How can a small helical protein grip a site where greasy strand residues lie among polar loops and charged side chains? It must cover nonpolar surface while finding partners for the polar groups it takes away from water. The target here is a Solidesulfovibrio protein containing a peptidase S24/S26A/S26B/S26C domain. All structures and outcomes are computer predictions, not measurements.

Target sequence: MPKPLPQNRLSSQPFSREVAVHAMNSLDPKTGTWTPTIMETIEIAESLTRPHLLVVRMEDSGMEPVIRRKAYVGLDCDDVTARSGEIYALSIPGEGLVIKQVERDSAGQRLRLVSASPRHAARSLAQGGHAYVVVGRVIWVIQDL

Starting binder, 79 residues: SAIEEGRALLREVQEAFERGPSGEEAERLQRRMIAFLRENADVLRDPEQRQQLEKVLDELDIPPFWASLFRLNMDVMIQ

The two are predicted to dock like this:
């Protein structure tokens, strides 16, 4: 008696989900603040999804080689309290969204934005007020090497 | 209601920015915004409720960058 055909790989594979990918350099022309604009949709493994995930595509090379230009970057938008050593996406007026490693000043007065590239100088921003807004913590990167 | 809670929060934001919040206060207000939106995501998926909250945002004198942040998090959380 012949056995049923084995199920194809679709029934045995991890599920994937479509997610929108947003541009980092889209600004609201009225306010000059970052406004996420969908540029494409990609499929990612469901294990990479979570509530309040925001996906962007890396626009610059300041975090190379850790995060390369054109990488897809997953942001946890629930995690907005900057902790030293972690990587965050920040909205800076007039600049759009930037992705940097952060270091908090021991006095709590300033936040240093550190590039992974050794050729890029660190920036220092005053905490609070209108200097920046943390959008979320980088939780994953999908990139070609 | 979700709209009355949102109004109260946004009024607190307006008042804080009128006097100039500390960095810690600004971070706390942002976390409260996120918690509010998470707790009310189901209600805010109703376009009429969303529109009412948008009107509150327009009525108050909220700093533009904060208003943009509020709308971003609303979009992310109610999808």
């Amino acid at each position: 008696m012949p056995k049923p055909l084995p199920q194809n790989r679709l029934s045995s594979q991890p599920f994937s989900r479509e997610v929108a990918v947003h541009a980092m350099n889209s600004l609201d022309p009225k306010t000059g603040t970052w406004t996420p604009t969908i540029m494409e949709t990609i499929e990612i493994a469901e294990s990479l999804t979570r509530p309040h995930l925001l996906v962007v595509r890396m626009e610059d090379s300041g975090m190379e080689p850790v995060i390369r230009r054109k990488a897809y970057v997953g942001l946890d938008c629930d995690d907005v309290t900057a902790r030293s050593g972690e990587i965050y996406a920040l909205s800076i007026p007039g600049e759009g969204l930037v992705i940097k490693q952060v270091e908090r000043d021991s006095a709590g007065q300033r936040l240093r934005l550190v590039s992974a590239s050794p050729r890029h100088a660190a920036r220092s921003l005053a905490q609070g007020g209108h200097a920046y807004v943390v959008v979320g913590r980088v939780i994953w990167v999908i990139q070609d090497l | 209601s979700a709209i009355e809670e949102g109004r109260a929060l946004l009024r607190e934001v307006q008042e804080a920015f009128e006097r100039g919040p500390s960095g810690e206060e600004a971070e706390r207000l942002q976390r409260r915004m996120i918690a509010f939106l998470r707790e009310n995501a189901d209600v805010l998926r109703d376009p009429e409720q969303r529109q009412q909250l948008e009107k509150v945002l327009d009525e108050l004198d909220i700093p533009p960058f904060w208003a943009s942040l509020f709308r971003l998090n609303m979009d992310v959380m109610i999808q």

Each candidate is made from, and compared with, the best design so far, called the incumbent. Mutations are always in the binder.

Q: What happens with F65V, in helix 4?

A: The candidate ranks far higher and becomes the incumbent. F65 lies against target H130 and V133, whereas valine keeps V133 and reaches S91 and P93. Binder W66 also gains target V133, though binder S68 loses its hydrogen bond to target T33. An aliphatic side chain seems to fit here better than a rigid ring.

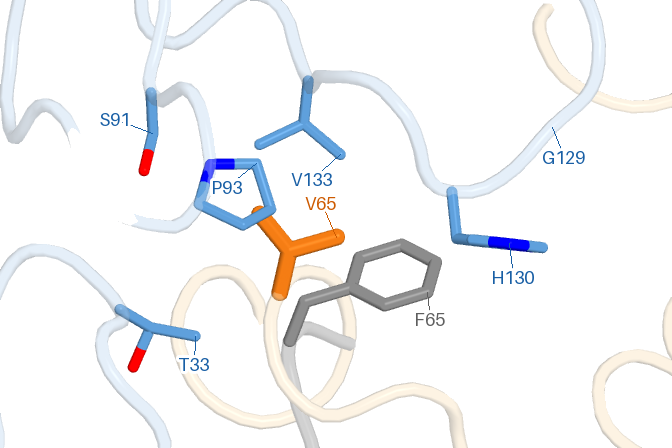
F65V near target S91, P93, H130 and V133, with the old side chain gray, the new one orange and target residues blue. The close-ups each come from a single predicted structure, whose polar contacts are dashed; some don't hold up in repeat predictions, and the text doesn't count them.

Q: How does P64T, at the start of helix 4, fare?

A: It ranks lower. Proline rests on target T31, while threonine only grazes T31 and T33. Binder L72 gains target V135, but that apparently does not make up for the compact, helix-starting proline.

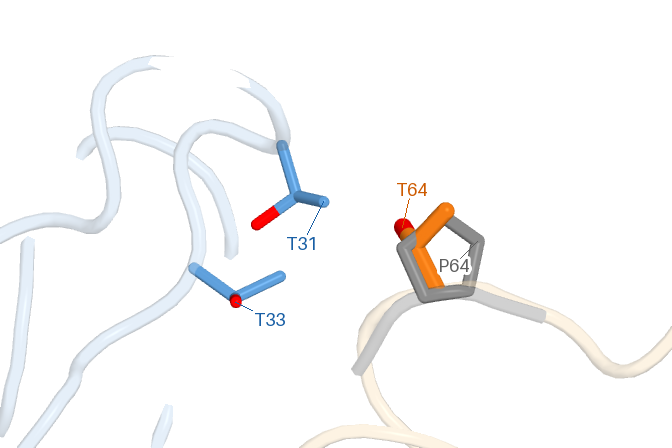
P64T beside target T31 and T33.

Q: What does Q30L do in helix 2?

A: It is predicted to be severely damaging. Glutamine touches target V80 and hydrogen-bonds to the backbone of V134, and with leucine the binder cannot be placed reliably. Leucine has no amide, so that backbone probably loses a needed partner.

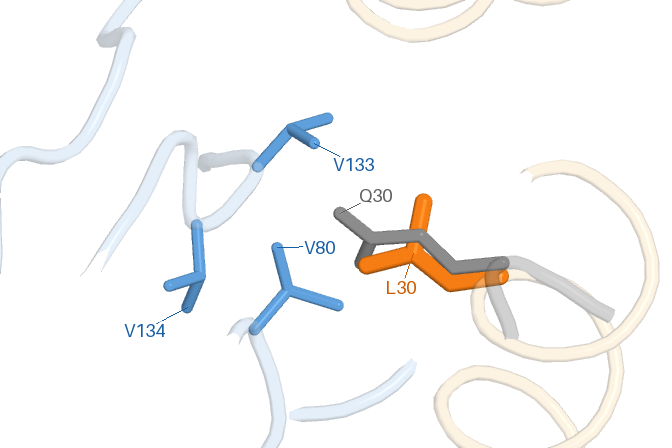
Q30L with target V80, V133 and V134.

Q: What about an aromatic ring in helix 4, P64F?

A: The modelled interface deteriorates sharply. No dependable arrangement emerges once the proline against target T31 is replaced. As with threonine, losing proline's shape may matter, and the ring adds bulk.

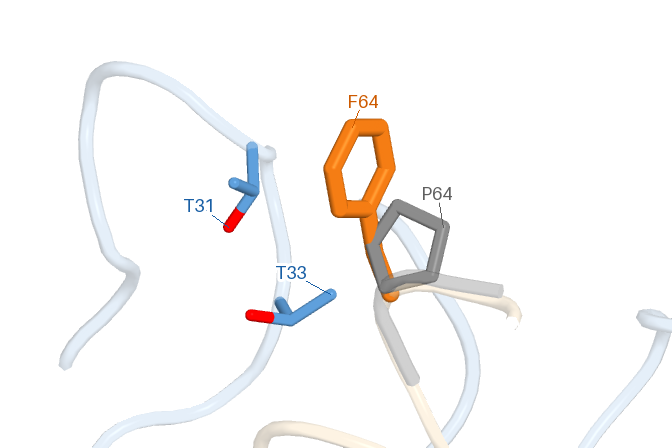
P64F beside target T31 and T33.

Q: How do A26V and Q30Y, both in helix 2, fare together?

A: The candidate ranks far lower. The binder docks differently, with tyrosine leaving target V80 and V134 to lie along W34, T35 and P36 and hydrogen-bond to the W34 backbone. V26 finds no consistent partner, where alanine brushes target G128. The mutations' separate effects are unknown.

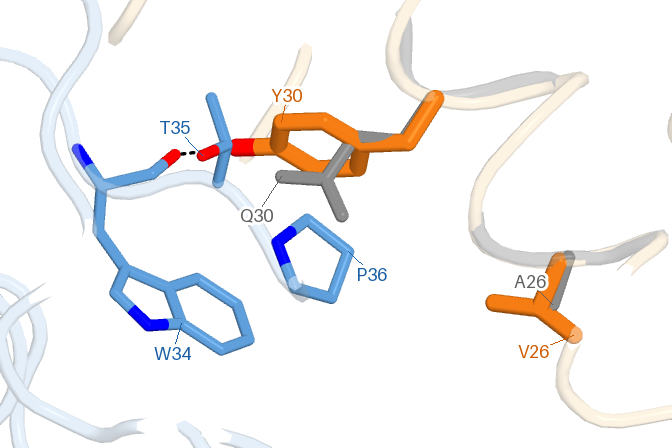
A26V and Q30Y, with the old binder laid onto the new pose near target W34, T35 and P36.

Q: What follows from S68A, in helix 4?

A: It is predicted to boost binding and joins F65V in the incumbent. Serine by now hydrogen-bonds to the backbone of target W34, while alanine merely skims T33 and W34. The contacts do not explain the gain, though alanine's preference for helices may contribute.

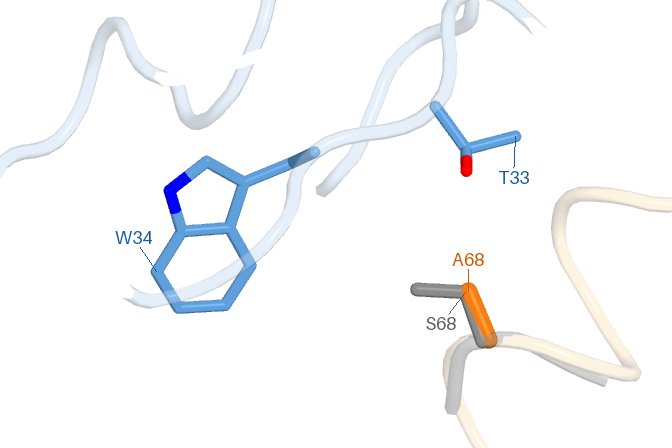
S68A beside target T33 and W34.

Q: What is the effect of E27Y, in helix 2?

A: The candidate is predicted to bind much more weakly. Glutamate forms a salt bridge with target R104 and a hydrogen bond with Q127. Tyrosine yields no trustworthy complex, plausibly because a large neutral ring cannot replace that charge pairing.

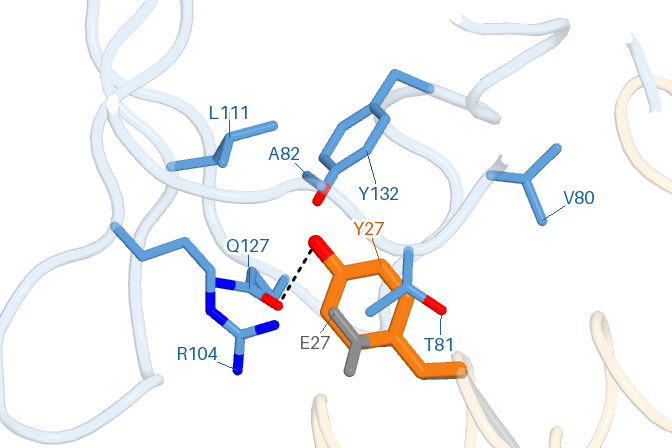
E27Y among target T81, R104, Q127 and Y132.

Q: How does S22P, in the loop before helix 2, compare?

A: It ranks far lower. Serine only brushes target G128, and proline makes no lasting contact. Binder E27 gains target T81 but loses its hydrogen bond to Q127, suggesting that a stiffer loop shifts the adjoining helix.

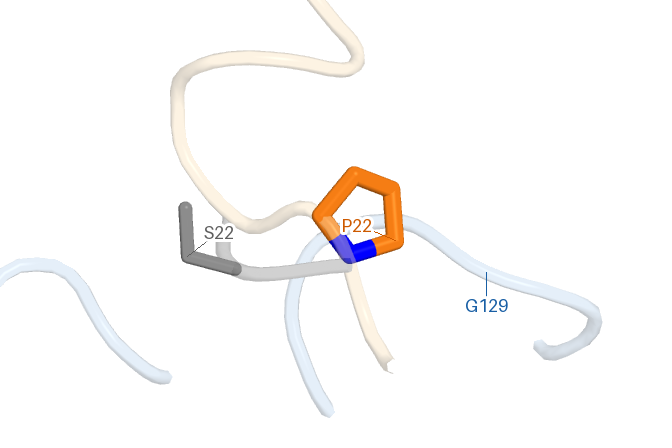
S22P near target G129.

Q: What comes of pairing I34G in helix 2 with L72I in helix 4?

A: The modelled interface deteriorates. Glycine gives up I34's hold on target V80, and I72 keeps target W34 and P36 but loses L54. Binder A68 gains target T33. Both mutations give up nonpolar contact, so either could be responsible.

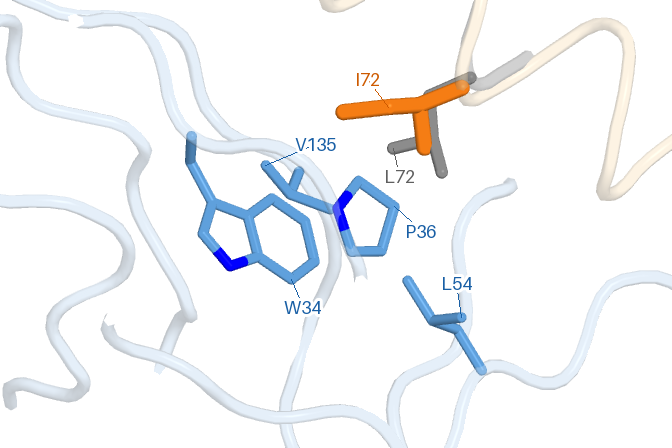
L72I with target W34, P36, L54 and V135.

Q: What about a charge in helix 2, A26E?

A: It is predicted to diminish binding greatly. Glutamate retains alanine's contact with target G128 and adds hydrogen bonds to the G128 and G129 backbone. However, binder F17, V65 and V76 lose target H130, S91 and C77 respectively, although V65 gains T33. The longer side chain may push the binder out of position.

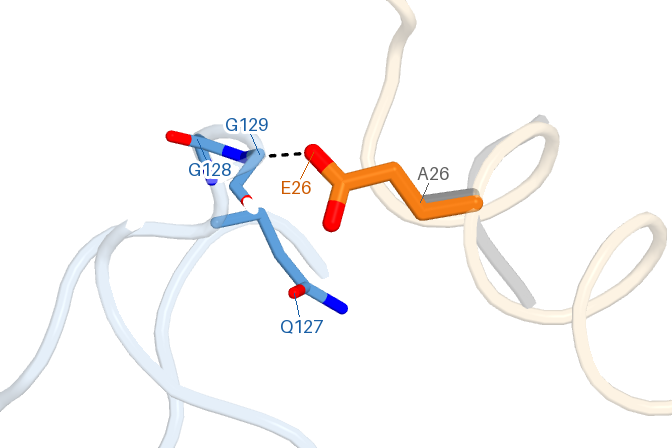
A26E beside target Q127, G128 and G129.

Q: How do R38A in helix 2 and Q79F at the C-terminus fare?

A: Together they rank far lower. The binder's position becomes uncertain. R38 forms a salt bridge with target D78, whereas Q79 only grazes target H52 and L53. The lost charge pair is the likelier cause, but neither mutation is tested alone.

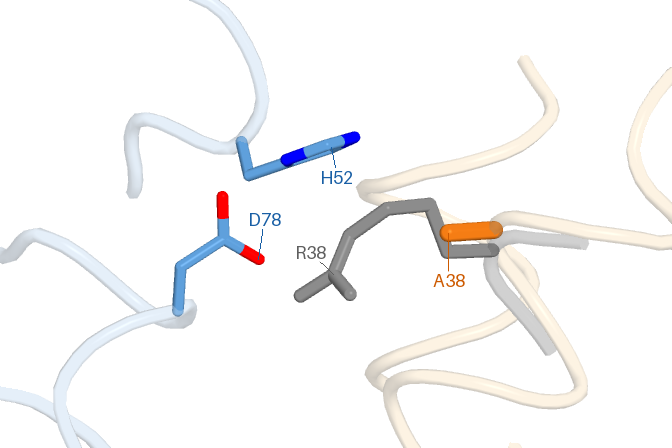
R38A with target H52 and D78.

Q: What does M77R do, late in helix 4?

A: It is predicted to be damaging. Arginine keeps methionine's contact with target H52, adding a hydrogen bond to the C77 backbone and a salt bridge with D78. Binder L72 loses target P36. The new polar bonds may not repay the cost of shedding water.

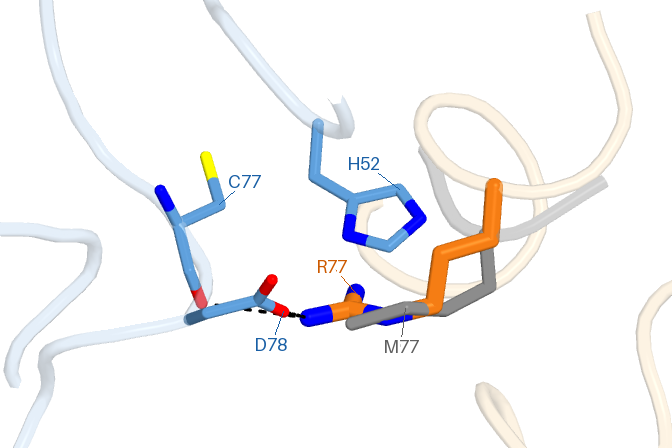
M77R with target H52, C77 and D78.

Q: What happens with P21A, in the loop before helix 2?

A: The modelled interface deteriorates greatly. Proline skims target G128, and alanine skims G129. Binder W66 gains a hydrogen bond to that G129 backbone, while binder V65 loses target S91. These small shifts hardly explain the drop, so proline may be shaping the loop.

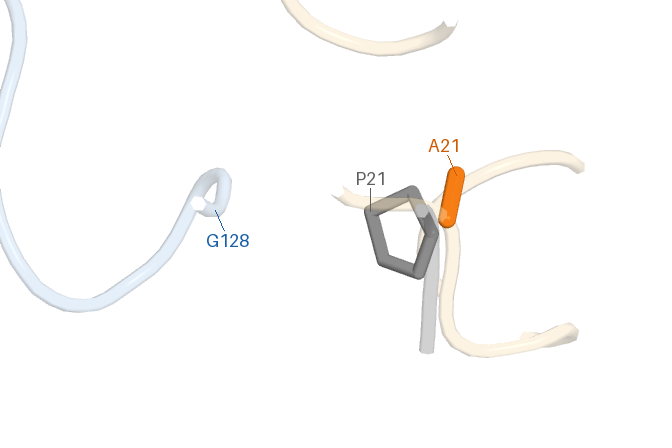
P21A near target G128.

Q: How does P63R, just before helix 4, fare alongside M77R?

A: The pair ranks lower. R63 trades proline's nonpolar contact with target H130 for a hydrogen bond, and R77 again engages target H52, C77 and D78. M77R also ranks lower alone, so P63R evidently fails to rescue it.

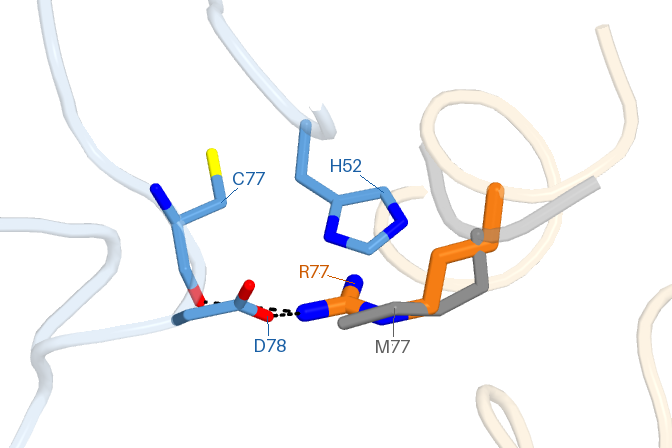
M77R, from the pair with P63R, beside target H52, C77 and D78.

Q: What does Q30R do in helix 2?

A: It is predicted to weaken binding greatly. With arginine replacing the glutamine that meets target V80 and V134, no convincing complex forms. Arginine can donate hydrogen bonds, so polarity alone seems insufficient, and glutamine's length and neutral amide probably both matter.

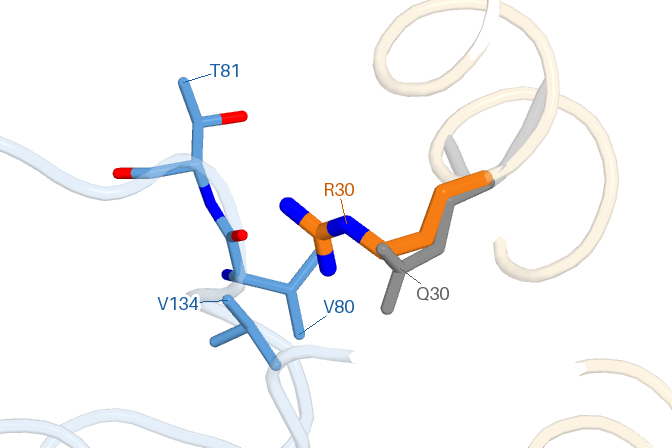
Q30R laid onto the earlier design's pose, near target V80, T81 and V134.

Q: What is the result of A26G, in helix 2?

A: The candidate ranks far lower. Alanine's methyl group sits against target G128, a contact glycine does not sustain, and glycine may also loosen the helix. Taken with A26E, this suggests a spot sized for a methyl group.

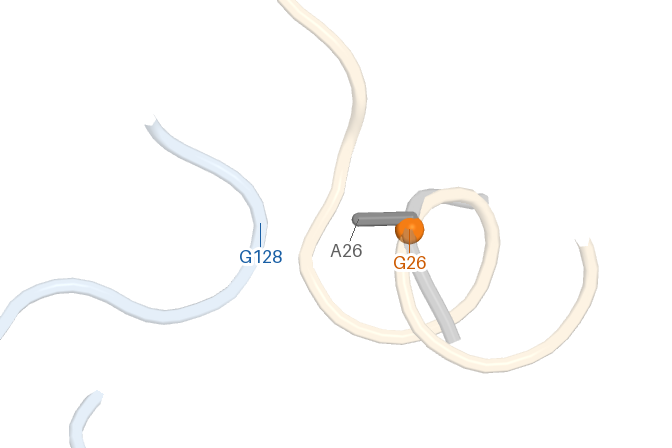
A26G beside target G128.

Q: How do V65L and L69M, both in helix 4, fare?

A: The candidate is predicted to bind much more tightly and becomes the incumbent. L65 keeps target S91, P93 and V133 and extends to T33 and Y132. M69 keeps target V133 but loses V135. Binder W66 now lies against target G129 and hydrogen-bonds to its backbone, while binder E27 and P63 lose target Q127 and H130 respectively. Leucine may fill the hollow more completely, but neither mutation can be credited alone.

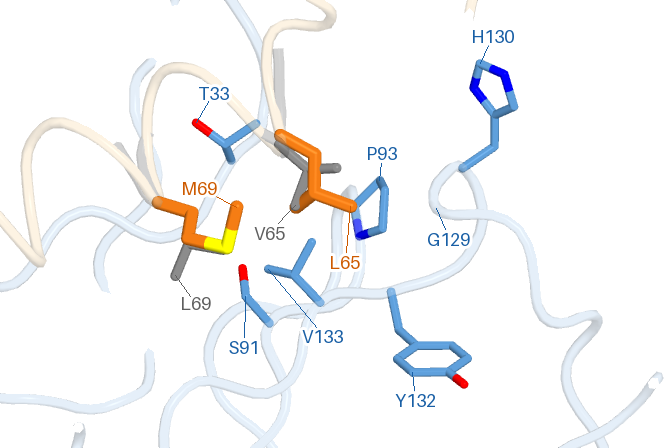
V65L and L69M among target T33, S91, P93, Y132 and V133.

This candidate is the best overall. It differs from the start by F65L, S68A and L69M, ranks far higher, and has a confidently predicted interface.

Final binder: SAIEEGRALLREVQEAFERGPSGEEAERLQRRMIAFLRENADVLRDPEQRQQLEKVLDELDIPPLWAAMFRLNMDVMIQ

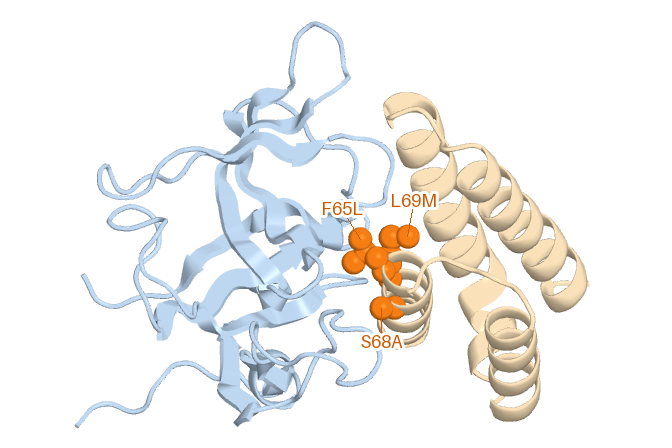
The final complex, with the target pale blue, the binder pale orange and side chains that differ from the start as orange spheres.

For this target, the predictions favor a largely nonpolar face on helix 4. Binder position 65 suits an aliphatic side chain against target S91, P93 and V133, with leucine alongside M69 the best combination tried. Binder W66 and M69 cover target V133, binder L72 meets target W34, P36 and V135, and binder V76 and M77 meet target H52. Proline is preferred at binder position 64, and alanine at 68.

On helix 2, they favor precise polar partners: Q30 for the backbone of target V134, E27 for target R104 and probably R38 for target D78. Binder A26 and I34 supply nonpolar contact with target G128 and V80.

The predictions argue against replacing binder Q30 or E27, resizing A26, altering P21 or S22 in the loop, or putting arginine at 77. Extra hydrogen bonds and salt bridges are no guarantee of improvement here, and the modelled gains all come from nonpolar replacements along helix 4.